The target is ribonuclease P protein component 4 from Pyrococcus furiosus, part of the enzyme that trims precursor tRNAs. Its site spans β-strands rich in arginine and lysine, the neighbouring loops and a helical patch.

Target sequence: MAKYNEKKEKKRIAKERIDILFSLAERVFPYSPELAKRYVELALLVQQKAKVKIPRKWKRRYCKKCHAFLVPGINARVRLRQKRMPHIVVKCLECGHIMRYPYIKEIKKRRKEKMEY

The starting binder is an antibody Fv: VH: EVQLVQSGAEVKKPGASVKVSCKASGYTFTYAFIHWVRQAPGQGLEWIGGIDPDTGYRKYRQKFQGRVTMTADTSTSTVYMELSSLRSEDTAVYYCARPWYDEEYGVVLMEFYVWGQGTLVTVSS VL: DVQVTQSPSSLSASVGDRVTITCRSSQSLTDDDGDNDLSWYLHKPGKAPQLLIYEGSNRASGVPDRFSGSGSGTDFTLTISSLQPEDFATYYCMQSFLAPLTFGQGTKVEIK

The two are predicted to dock like this:
């Protein structure tokens, strides 16, 4: 009766742990980028073991090659490419790796609200 | 018009600290990043680090790690750079600068489009 | 760290001359999309630096057509096609391919 929900609950707990680890990476980044990288690496291990997706809010906040936690405008560059279809190109300035993401209108929601000031 | 206005010149003794301000206007302060660049007499430009005023996230060039602190005050739209344990080789003009940012698409490039007027910091005994 | 080295360190030229400044990087500044992460700045004494060229060859807004950038990989060139009196300044290249961001040592252009 509750057994079919145990697998779903294990994946939910894994997603929560990933969110905590990325939140820790974000908090420590100003003080220790290397410790932030370690938290990113731990989050990726949890993700691999539980076979869950990284939450959307963190998907663009780490380098897939060197695992540095990324802060656009500080250690990451963000460019719009318009070749055939618009997409976002993020470059990690720690190792030079380029990551590509589909264009997402909602990525600007927070900044758009601030522009109204 | 986007502007960055810095505090005035300072004279300090070795071992002291200096805190330089950079007041932003003409845009929403928390939307863009502020970087600091200096030029010592007879020398070229040197990047010090940068801060995101919205979150307080910052990164410093390693040679300054432990001596530099960047902070932001959103109520006054001002970024501060404090450099401690000053040495004679820290004598320089200090600039704040803003990388290019396009709020429509979230584009941020690492070229410095807007600069402050500079603050001369002189370290002498 | 990525090093960029400018040549020459200084030059003297007359109004109307064509001026060429080079910037050489310790590694390629060209990314996988073919974009060049190199910019050029003009700096006059007592004034803030001014962005002239971004991404190797694109003129910044308000920069006169006499300024052009070219190059790729490790070698980049800033050209002033016809030097004007207001172009007396020191010119810097900057790489933004990898952190930390680094500038060339500068090229001082003196008008005869």
């Amino acid at each position: 009766m509750a057994k079919y929900n145990e697998k779903k609950e294990k994946k939910r707990i894994a997603k929560e742990r990933i969110d905590i680890l990325f939140s820790l990476a974000e908090r420590v980044f100003p003080y220790s980028p290397e410790l932030a990288k370690r938290y990113v690496e731990l989050a990726l291990l949890v993700q691999q073991k539980a076979k869950v997706k990284i939450p959307r809010k963190w998907k663009r906040r780490y380098c897939k090659k060197c695992h540095a936690f990324l802060v656009p405008g500080i250690n990451a560059r963000v460019r719009l490419r318009q070749k055939r279809m618009p997409h976002i190109v993020v470059k990690c300035l720690e190792c030079g790796h380029i990551m590509r993401y589909p264009y997402i209108k909602e990525i600007k929601k927070r900044r758009k609200e601030k522009m109204e000031y | 018009e986007v502007q960055l206005v810095q505090s005035g010149a300072e004279v300090k003794k070795p071992g002291a600290s200096v805190k330089v301000s950079c007041k932003a206007s003409g845009y929403t302060f928390t939307y863009a990043f502020i970087h600091w660049v200096r030029q010592a007499p007879g020398q070229g430009l040197e990047w010090i680090g940068g801060i995101d005023p919205d979150t307080g996230y910052r990164k410093y060039r390693q040679k300054f790690q432990g001596r530099v602190t960047m902070t932001a005050d959103t109520s006054t739209s001002t970024v501060y750079m404090e450099l401690s344990s000053l040495r004679s080789e820290d004598t320089a003009v200090y600039y704040c600068a803003r990388p290019w940012y396009d709020e429509e698409y979230g584009v941020v490039l690492m070229e410095f489009y807007v600069w402050g007027q500079g603050t001369l910091v002189t370290v002498s005994s | 760290d990525v090093q960029v080295t400018q040549s020459p360190s200084s030059l003297s030229a007359s109004v109307g001359d064509r001026v060429t400044i080079t910037c050489r990087s310790s590694q390629s500044l060209t990314d996988d999309d073919g974009d060049n992460d190199l910019s050029w700045y003009l700096h006059k004494p007592g004034k803030a630096p001014q962005l002239l060229i971004y991404e190797g060859s694109n003129r910044a807004s308000g920069v006169p057509d006499r300024f052009s950038g070219s190059g790729s990989g490790t070698d980049f060139t800033l050209t002033i096609s016809s030097l004007q009196p207001e172009d007396f300044a020191t010119y810097y290249c900057m790489q933004s391919f990898l952190a930390p961001l680094t500038f060339g040592q500068g090229t001082k252009v003196e008008i005869k």

All structures and binding outcomes here come from computational prediction, not from measurement. Numbering runs sequentially along each chain rather than following an antibody scheme. Each mutant is built on the best design so far, called the template, and compared with it.

What does heavy-chain Y31N/Y105L/V107I do to the starting design?

Result: predicted affinity is about the same, and the template stays. In CDR-H1, N31 loses a backbone hydrogen bond to target R111. In CDR-H3, L105 trades packing on target L80 and Y103 for contact with R110 and a backbone hydrogen bond to Y103, while I107 keeps target L80 and adds Y117. Gains and losses may cancel.

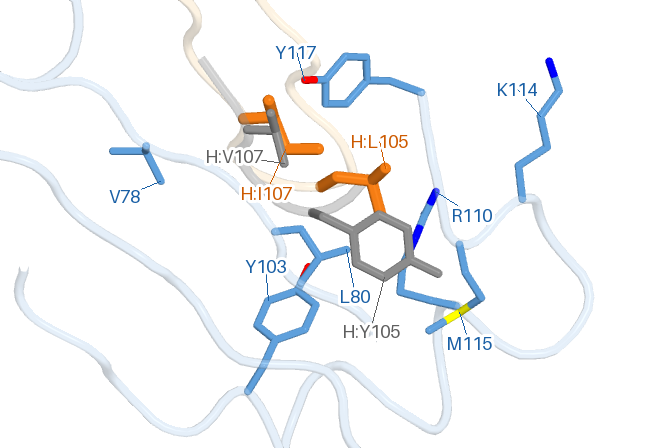
Heavy-chain Y105L/V107I near target L80, Y103, R110 and Y117, with old side chains gray, new ones orange and target residues blue. In every panel, a dashed line is a polar contact in that particular model; only those that persist from model to model count as bonds in the text.

How does heavy-chain R58W/Y105D fare with light-chain D37W?

Result: predicted affinity decreases, so the edits are dropped. Heavy-chain W58 still rests on target P30, and D105 on target L80. Light-chain W37 lies against target R77 and R79 but loses the aspartate's salt bridges to them and to K91. Lost charge pairing is a plausible cost, though this mutant cannot separate the edits.

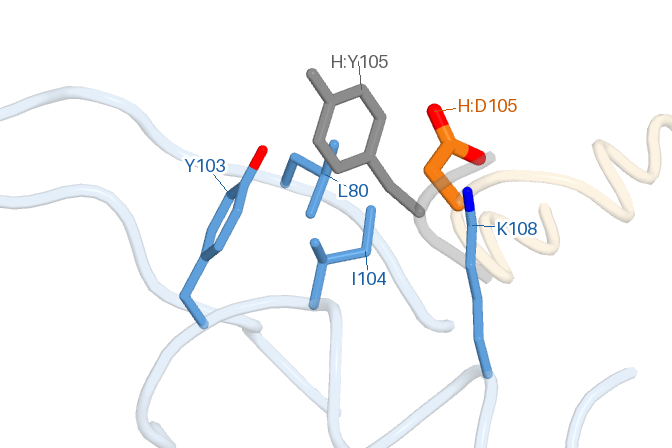
Heavy-chain Y105D with target L80, Y103, I104 and K108.

What about heavy-chain K59T alone?

Result: predicted affinity holds steady, and K59 stays. This CDR-H2 position exchanges a salt bridge to target E94 for packing on I74, which suggests that the bridge is replaceable.

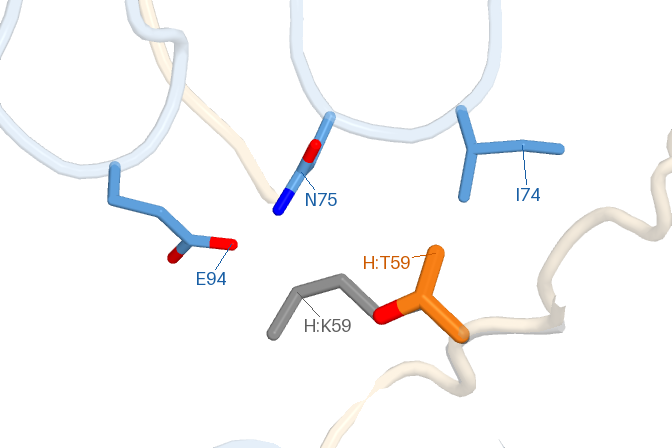
Heavy-chain K59T beside target I74, N75 and E94.

What happens when heavy-chain Y31R/F33Y joins light-chain F97D?

Result: predicted affinity increases slightly, and this mutant becomes the template. Heavy-chain R31 has no stable contact, and Y33 keeps target P72 and G73 but loses I74. In CDR-L3, light-chain D97 replaces packing and a backbone hydrogen bond to target K91 with a salt bridge. An acid suits that lysine, but its share of the gain is unknown.

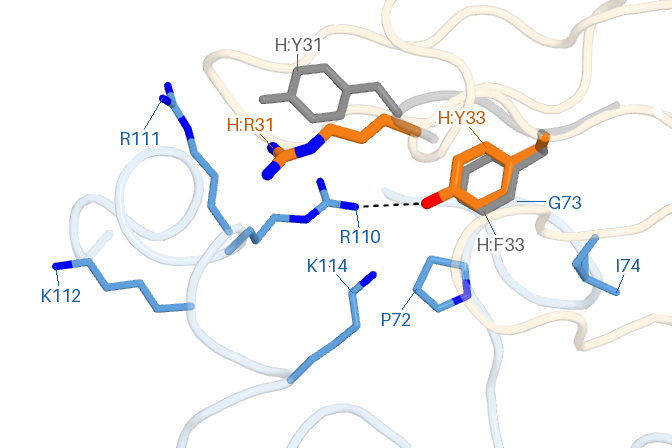
Heavy-chain Y31R/F33Y with target P72, G73, I74 and R111.

Where does heavy-chain E104L/V108F with light-chain G34E lead?

Result: predicted affinity decreases sharply, and the template stands. Heavy-chain L104 finds target K109 and E113, where the glutamate had no lasting partner. Heavy-chain F108 retains the valine's contacts with target P72, G73 and the V78 backbone, and light-chain E34 only grazes target K83. Although heavy-chain Y105 leaves target L80, the contacts do not readily explain so large a loss.

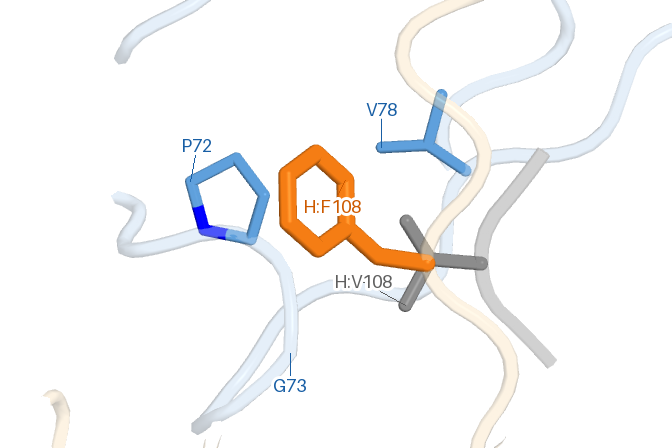
Heavy-chain V108F among target P72, G73 and V78.

What comes of heavy-chain H35W plus light-chain D31W/A99W?

Result: a large decrease in predicted affinity rules them out. No reliable pose emerges, so the new contacts are unknown. In the template, heavy-chain H35 and light-chain A99 hydrogen-bond to the target backbone at G73 and L93 respectively, while light-chain D31 pairs with target R77 and R79. Bulky indole rings may fit poorly at these closely held positions.

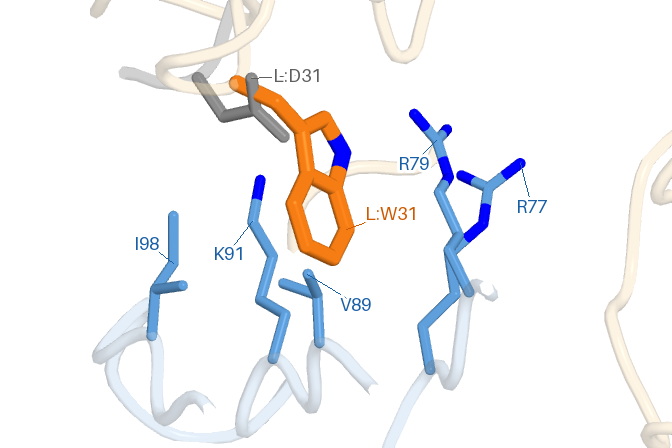
Light-chain D31W with target R77, R79 and I98.

How does the template respond to heavy-chain E103I/V108Q and light-chain D35P?

Result: predicted affinity decreases steeply, and nothing is carried forward. Again the complex cannot be placed with confidence. Heavy-chain E103 has no regular contact to lose, but V108Q puts a polar group where valine meets target P72 and G73. Light-chain D35P removes the charge that pairs with target R79 and R81 and constrains the CDR-L1 backbone. Any of the edits could contribute.

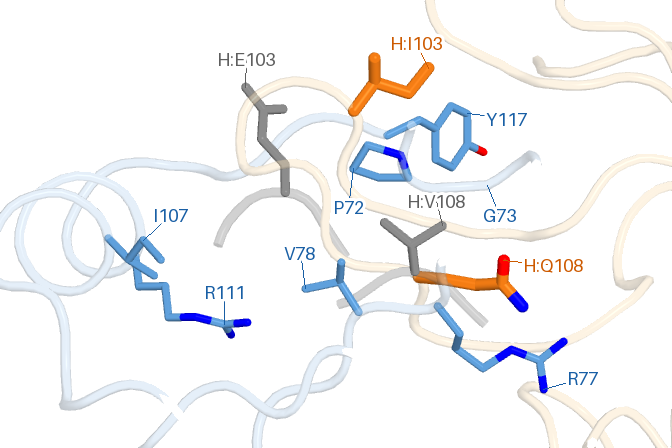
Heavy-chain E103I/V108Q with target P72, G73, V78 and R111.

Does heavy-chain Y57L change anything?

Result: predicted affinity increases greatly, and L57 enters the template. Leucine gives up the tyrosine's hydrogen bond to target E26 but still packs against E26, F29, P30 and V71. Nearby, heavy-chain R58 gains a hydrogen bond to target Y31, and heavy-chain K59 meets target F29. A smaller nonpolar side chain probably lets CDR-H2 settle more closely against this largely hydrophobic patch.

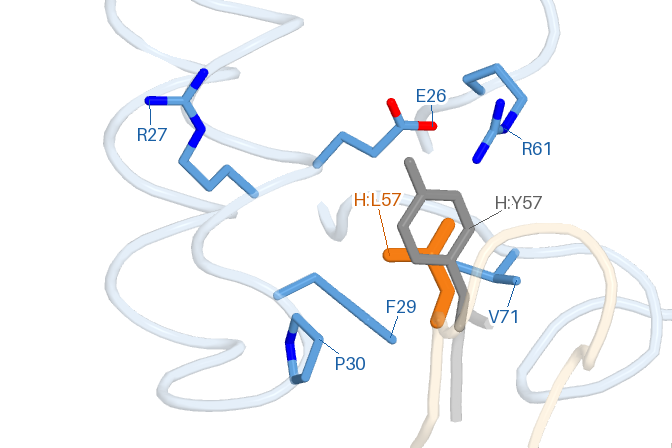
Heavy-chain Y57L beside target E26, F29, P30 and V71.

What is the effect of light-chain D35Y?

Result: there is little change in predicted affinity, so D35 remains. Tyrosine keeps the packing on target R79 without the salt bridges to R79 and R81. Heavy-chain E103 meanwhile pairs with target K114, so the lost bridges may be either dispensable or compensated.

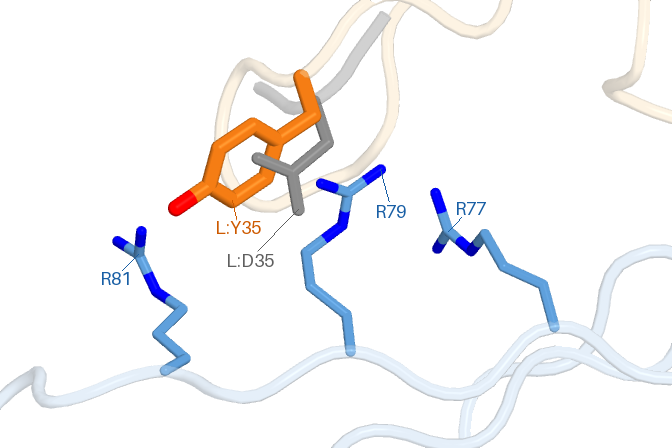
Light-chain D35Y near target R77, R79 and R81.

And light-chain L98V?

Result: predicted affinity is essentially unchanged, and the template keeps L98. The shorter valine loses the packing on target C95 and only brushes L93, E94 and G96. The leucine's contact therefore seems to contribute little.

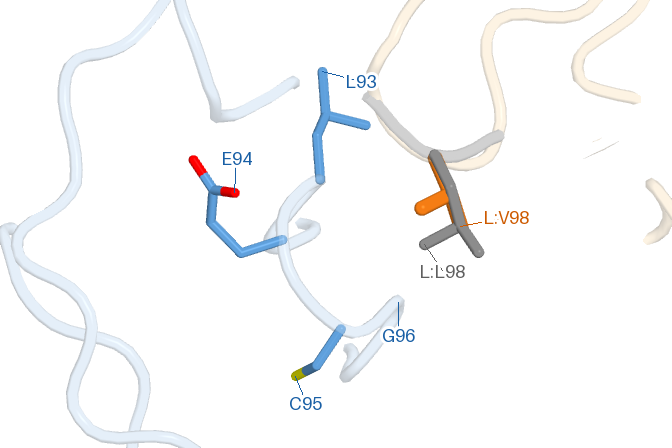
Light-chain L98V with target L93, E94, C95 and G96.

How does heavy-chain R58A compare?

Result: predicted affinity stays level, and the edit is not adopted. Alanine lacks the arginine's hydrogen bond to target Y31 and makes only glancing contact with P30. New hydrogen bonds elsewhere, including one from heavy-chain Q65 to the target P30 backbone, may make up the difference.

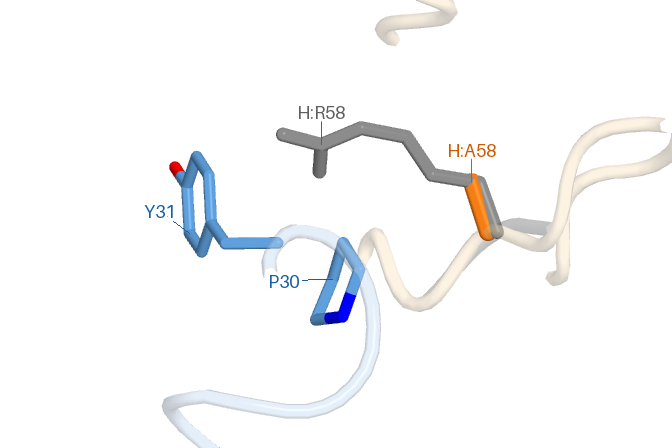
Heavy-chain R58A next to target P30 and Y31.

What does heavy-chain R58W do on its own?

Result: predicted affinity decreases, so R58 stays. Tryptophan still lies on target P30 and loses the bond to Y31. Since alanine loses that bond without a penalty, the ring's bulk or shape is the likelier problem. This edit may also have contributed to the earlier loss alongside light-chain D37W.

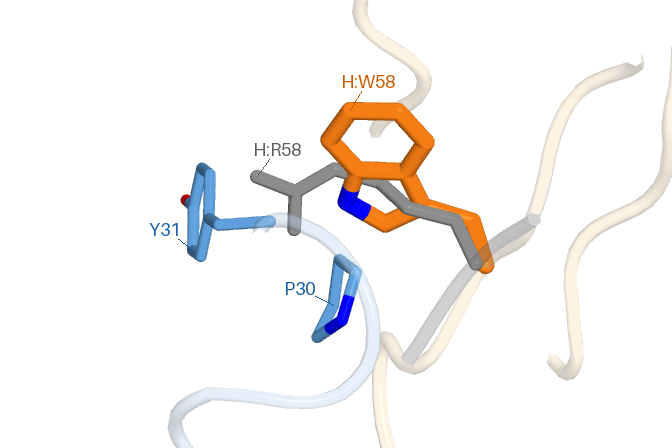
Heavy-chain R58W next to target P30 and Y31.

What follows from heavy-chain P53S with light-chain D33E/A99L?

Result: a slight increase in predicted affinity makes this the template. Heavy-chain position 53 has no stable contact before or after. Light-chain E33 lets go of target R81, keeps the salt bridge to R100 and reaches V89. Light-chain L99 preserves the packing and backbone hydrogen bond with target L93 and adds N75. The longer side chains may fill the interface better, though no edit is tested alone.

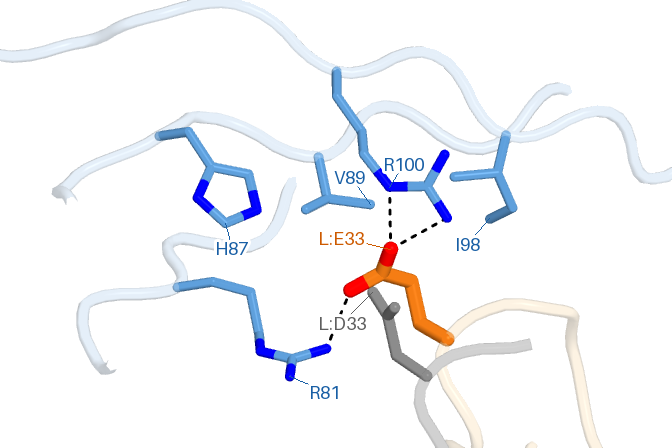
Light-chain D33E with target R81, V89 and R100.

How about heavy-chain D52R together with light-chain D97Q/L99N?

Result: predicted affinity decreases slightly, and the template is retained. Heavy-chain position 52 only skims target I74 either way. Light-chain Q97 loses the salt bridge to target K91, while N99 keeps its hold on target L93 and swaps N75 packing for a hydrogen bond to the I74 backbone. The missing charge pair is one possible cause.

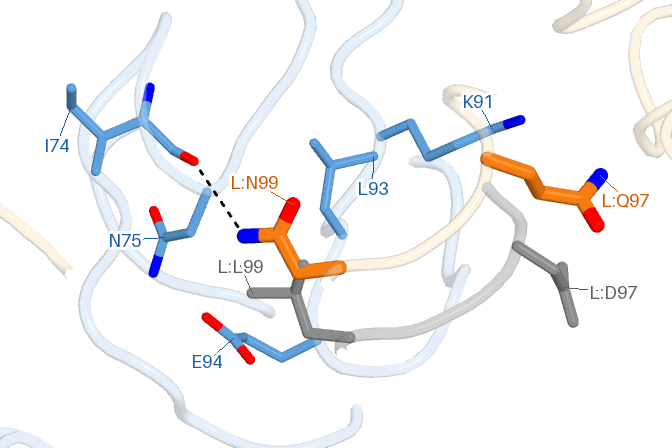
Light-chain D97Q/L99N with target I74, N75, K91 and L93.

What does heavy-chain G50L/L57K/M110A bring?

Result: predicted affinity decreases by a wide margin, and the edits are discarded. Heavy-chain L50 gains packing on target I74, but K57 loses target E26, F29 and P30, touching just V71 and I74. In CDR-H3, A110 scarcely reaches target R77, where methionine spans G73, R77 and L93. Heavy-chain H35 also loses its bond to target G73. Weaker packing in both loops probably underlies the loss.

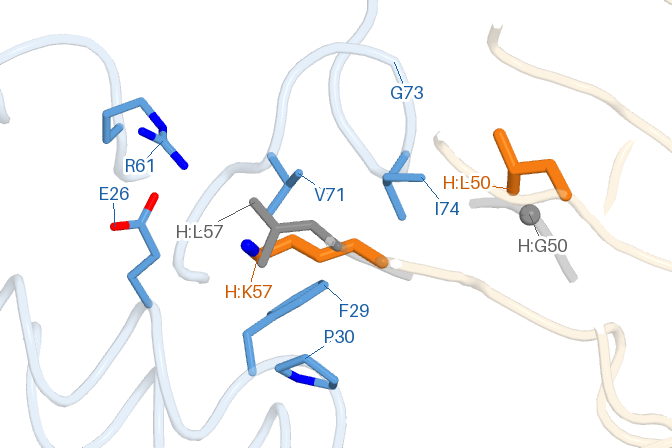
Heavy-chain G50L/L57K with target E26, F29, P30, V71 and I74.

The best design overall carries heavy-chain Y31R/F33Y/P53S/Y57L and light-chain D33E/F97D/A99L. Its predicted affinity is far higher than the starting design's, and its interface is modelled with confidence.

Final sequence: VH: EVQLVQSGAEVKKPGASVKVSCKASGYTFTRAYIHWVRQAPGQGLEWIGGIDSDTGLRKYRQKFQGRVTMTADTSTSTVYMELSSLRSEDTAVYYCARPWYDEEYGVVLMEFYVWGQGTLVTVSS VL: DVQVTQSPSSLSASVGDRVTITCRSSQSLTDDEGDNDLSWYLHKPGKAPQLLIYEGSNRASGVPDRFSGSGSGTDFTLTISSLQPEDFATYYCMQSDLLPLTFGQGTKVEIK

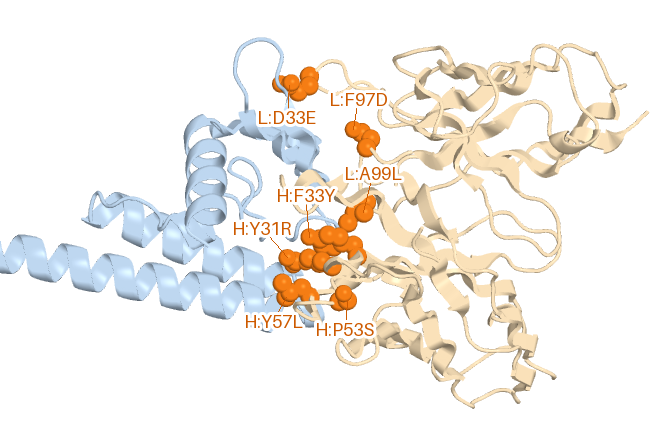
The final complex, with the target pale blue, the binder pale orange and side chains that differ from the start as orange spheres.

For this target, the predictions most clearly favor a compact nonpolar side chain at heavy-chain 57, where leucine meets target F29, P30 and V71. Around target P72 and G73, they favor keeping aromatic Y33, hydrogen-bonding H35 and hydrophobic V108 and M110 on the heavy chain, although that evidence comes from combined edits. Backbone hydrogen bonds tie heavy-chain 108 to target V78 and light-chain 99, a leucine in the best design, to target L93.

Opposite target R77, R79, K91 and R100, the favored light chain is acidic, with D31, E33, D37, E55 and D97. Not every salt bridge appears necessary, since light-chain 35 and heavy-chain 59 each tolerate an uncharged replacement. The predictions argue against tryptophan at heavy-chain 58, and against combinations that put tryptophan or proline in place of the CDR-L1 acids, make heavy-chain 108 bulky or polar, or add charge at heavy-chain 57 while shortening M110.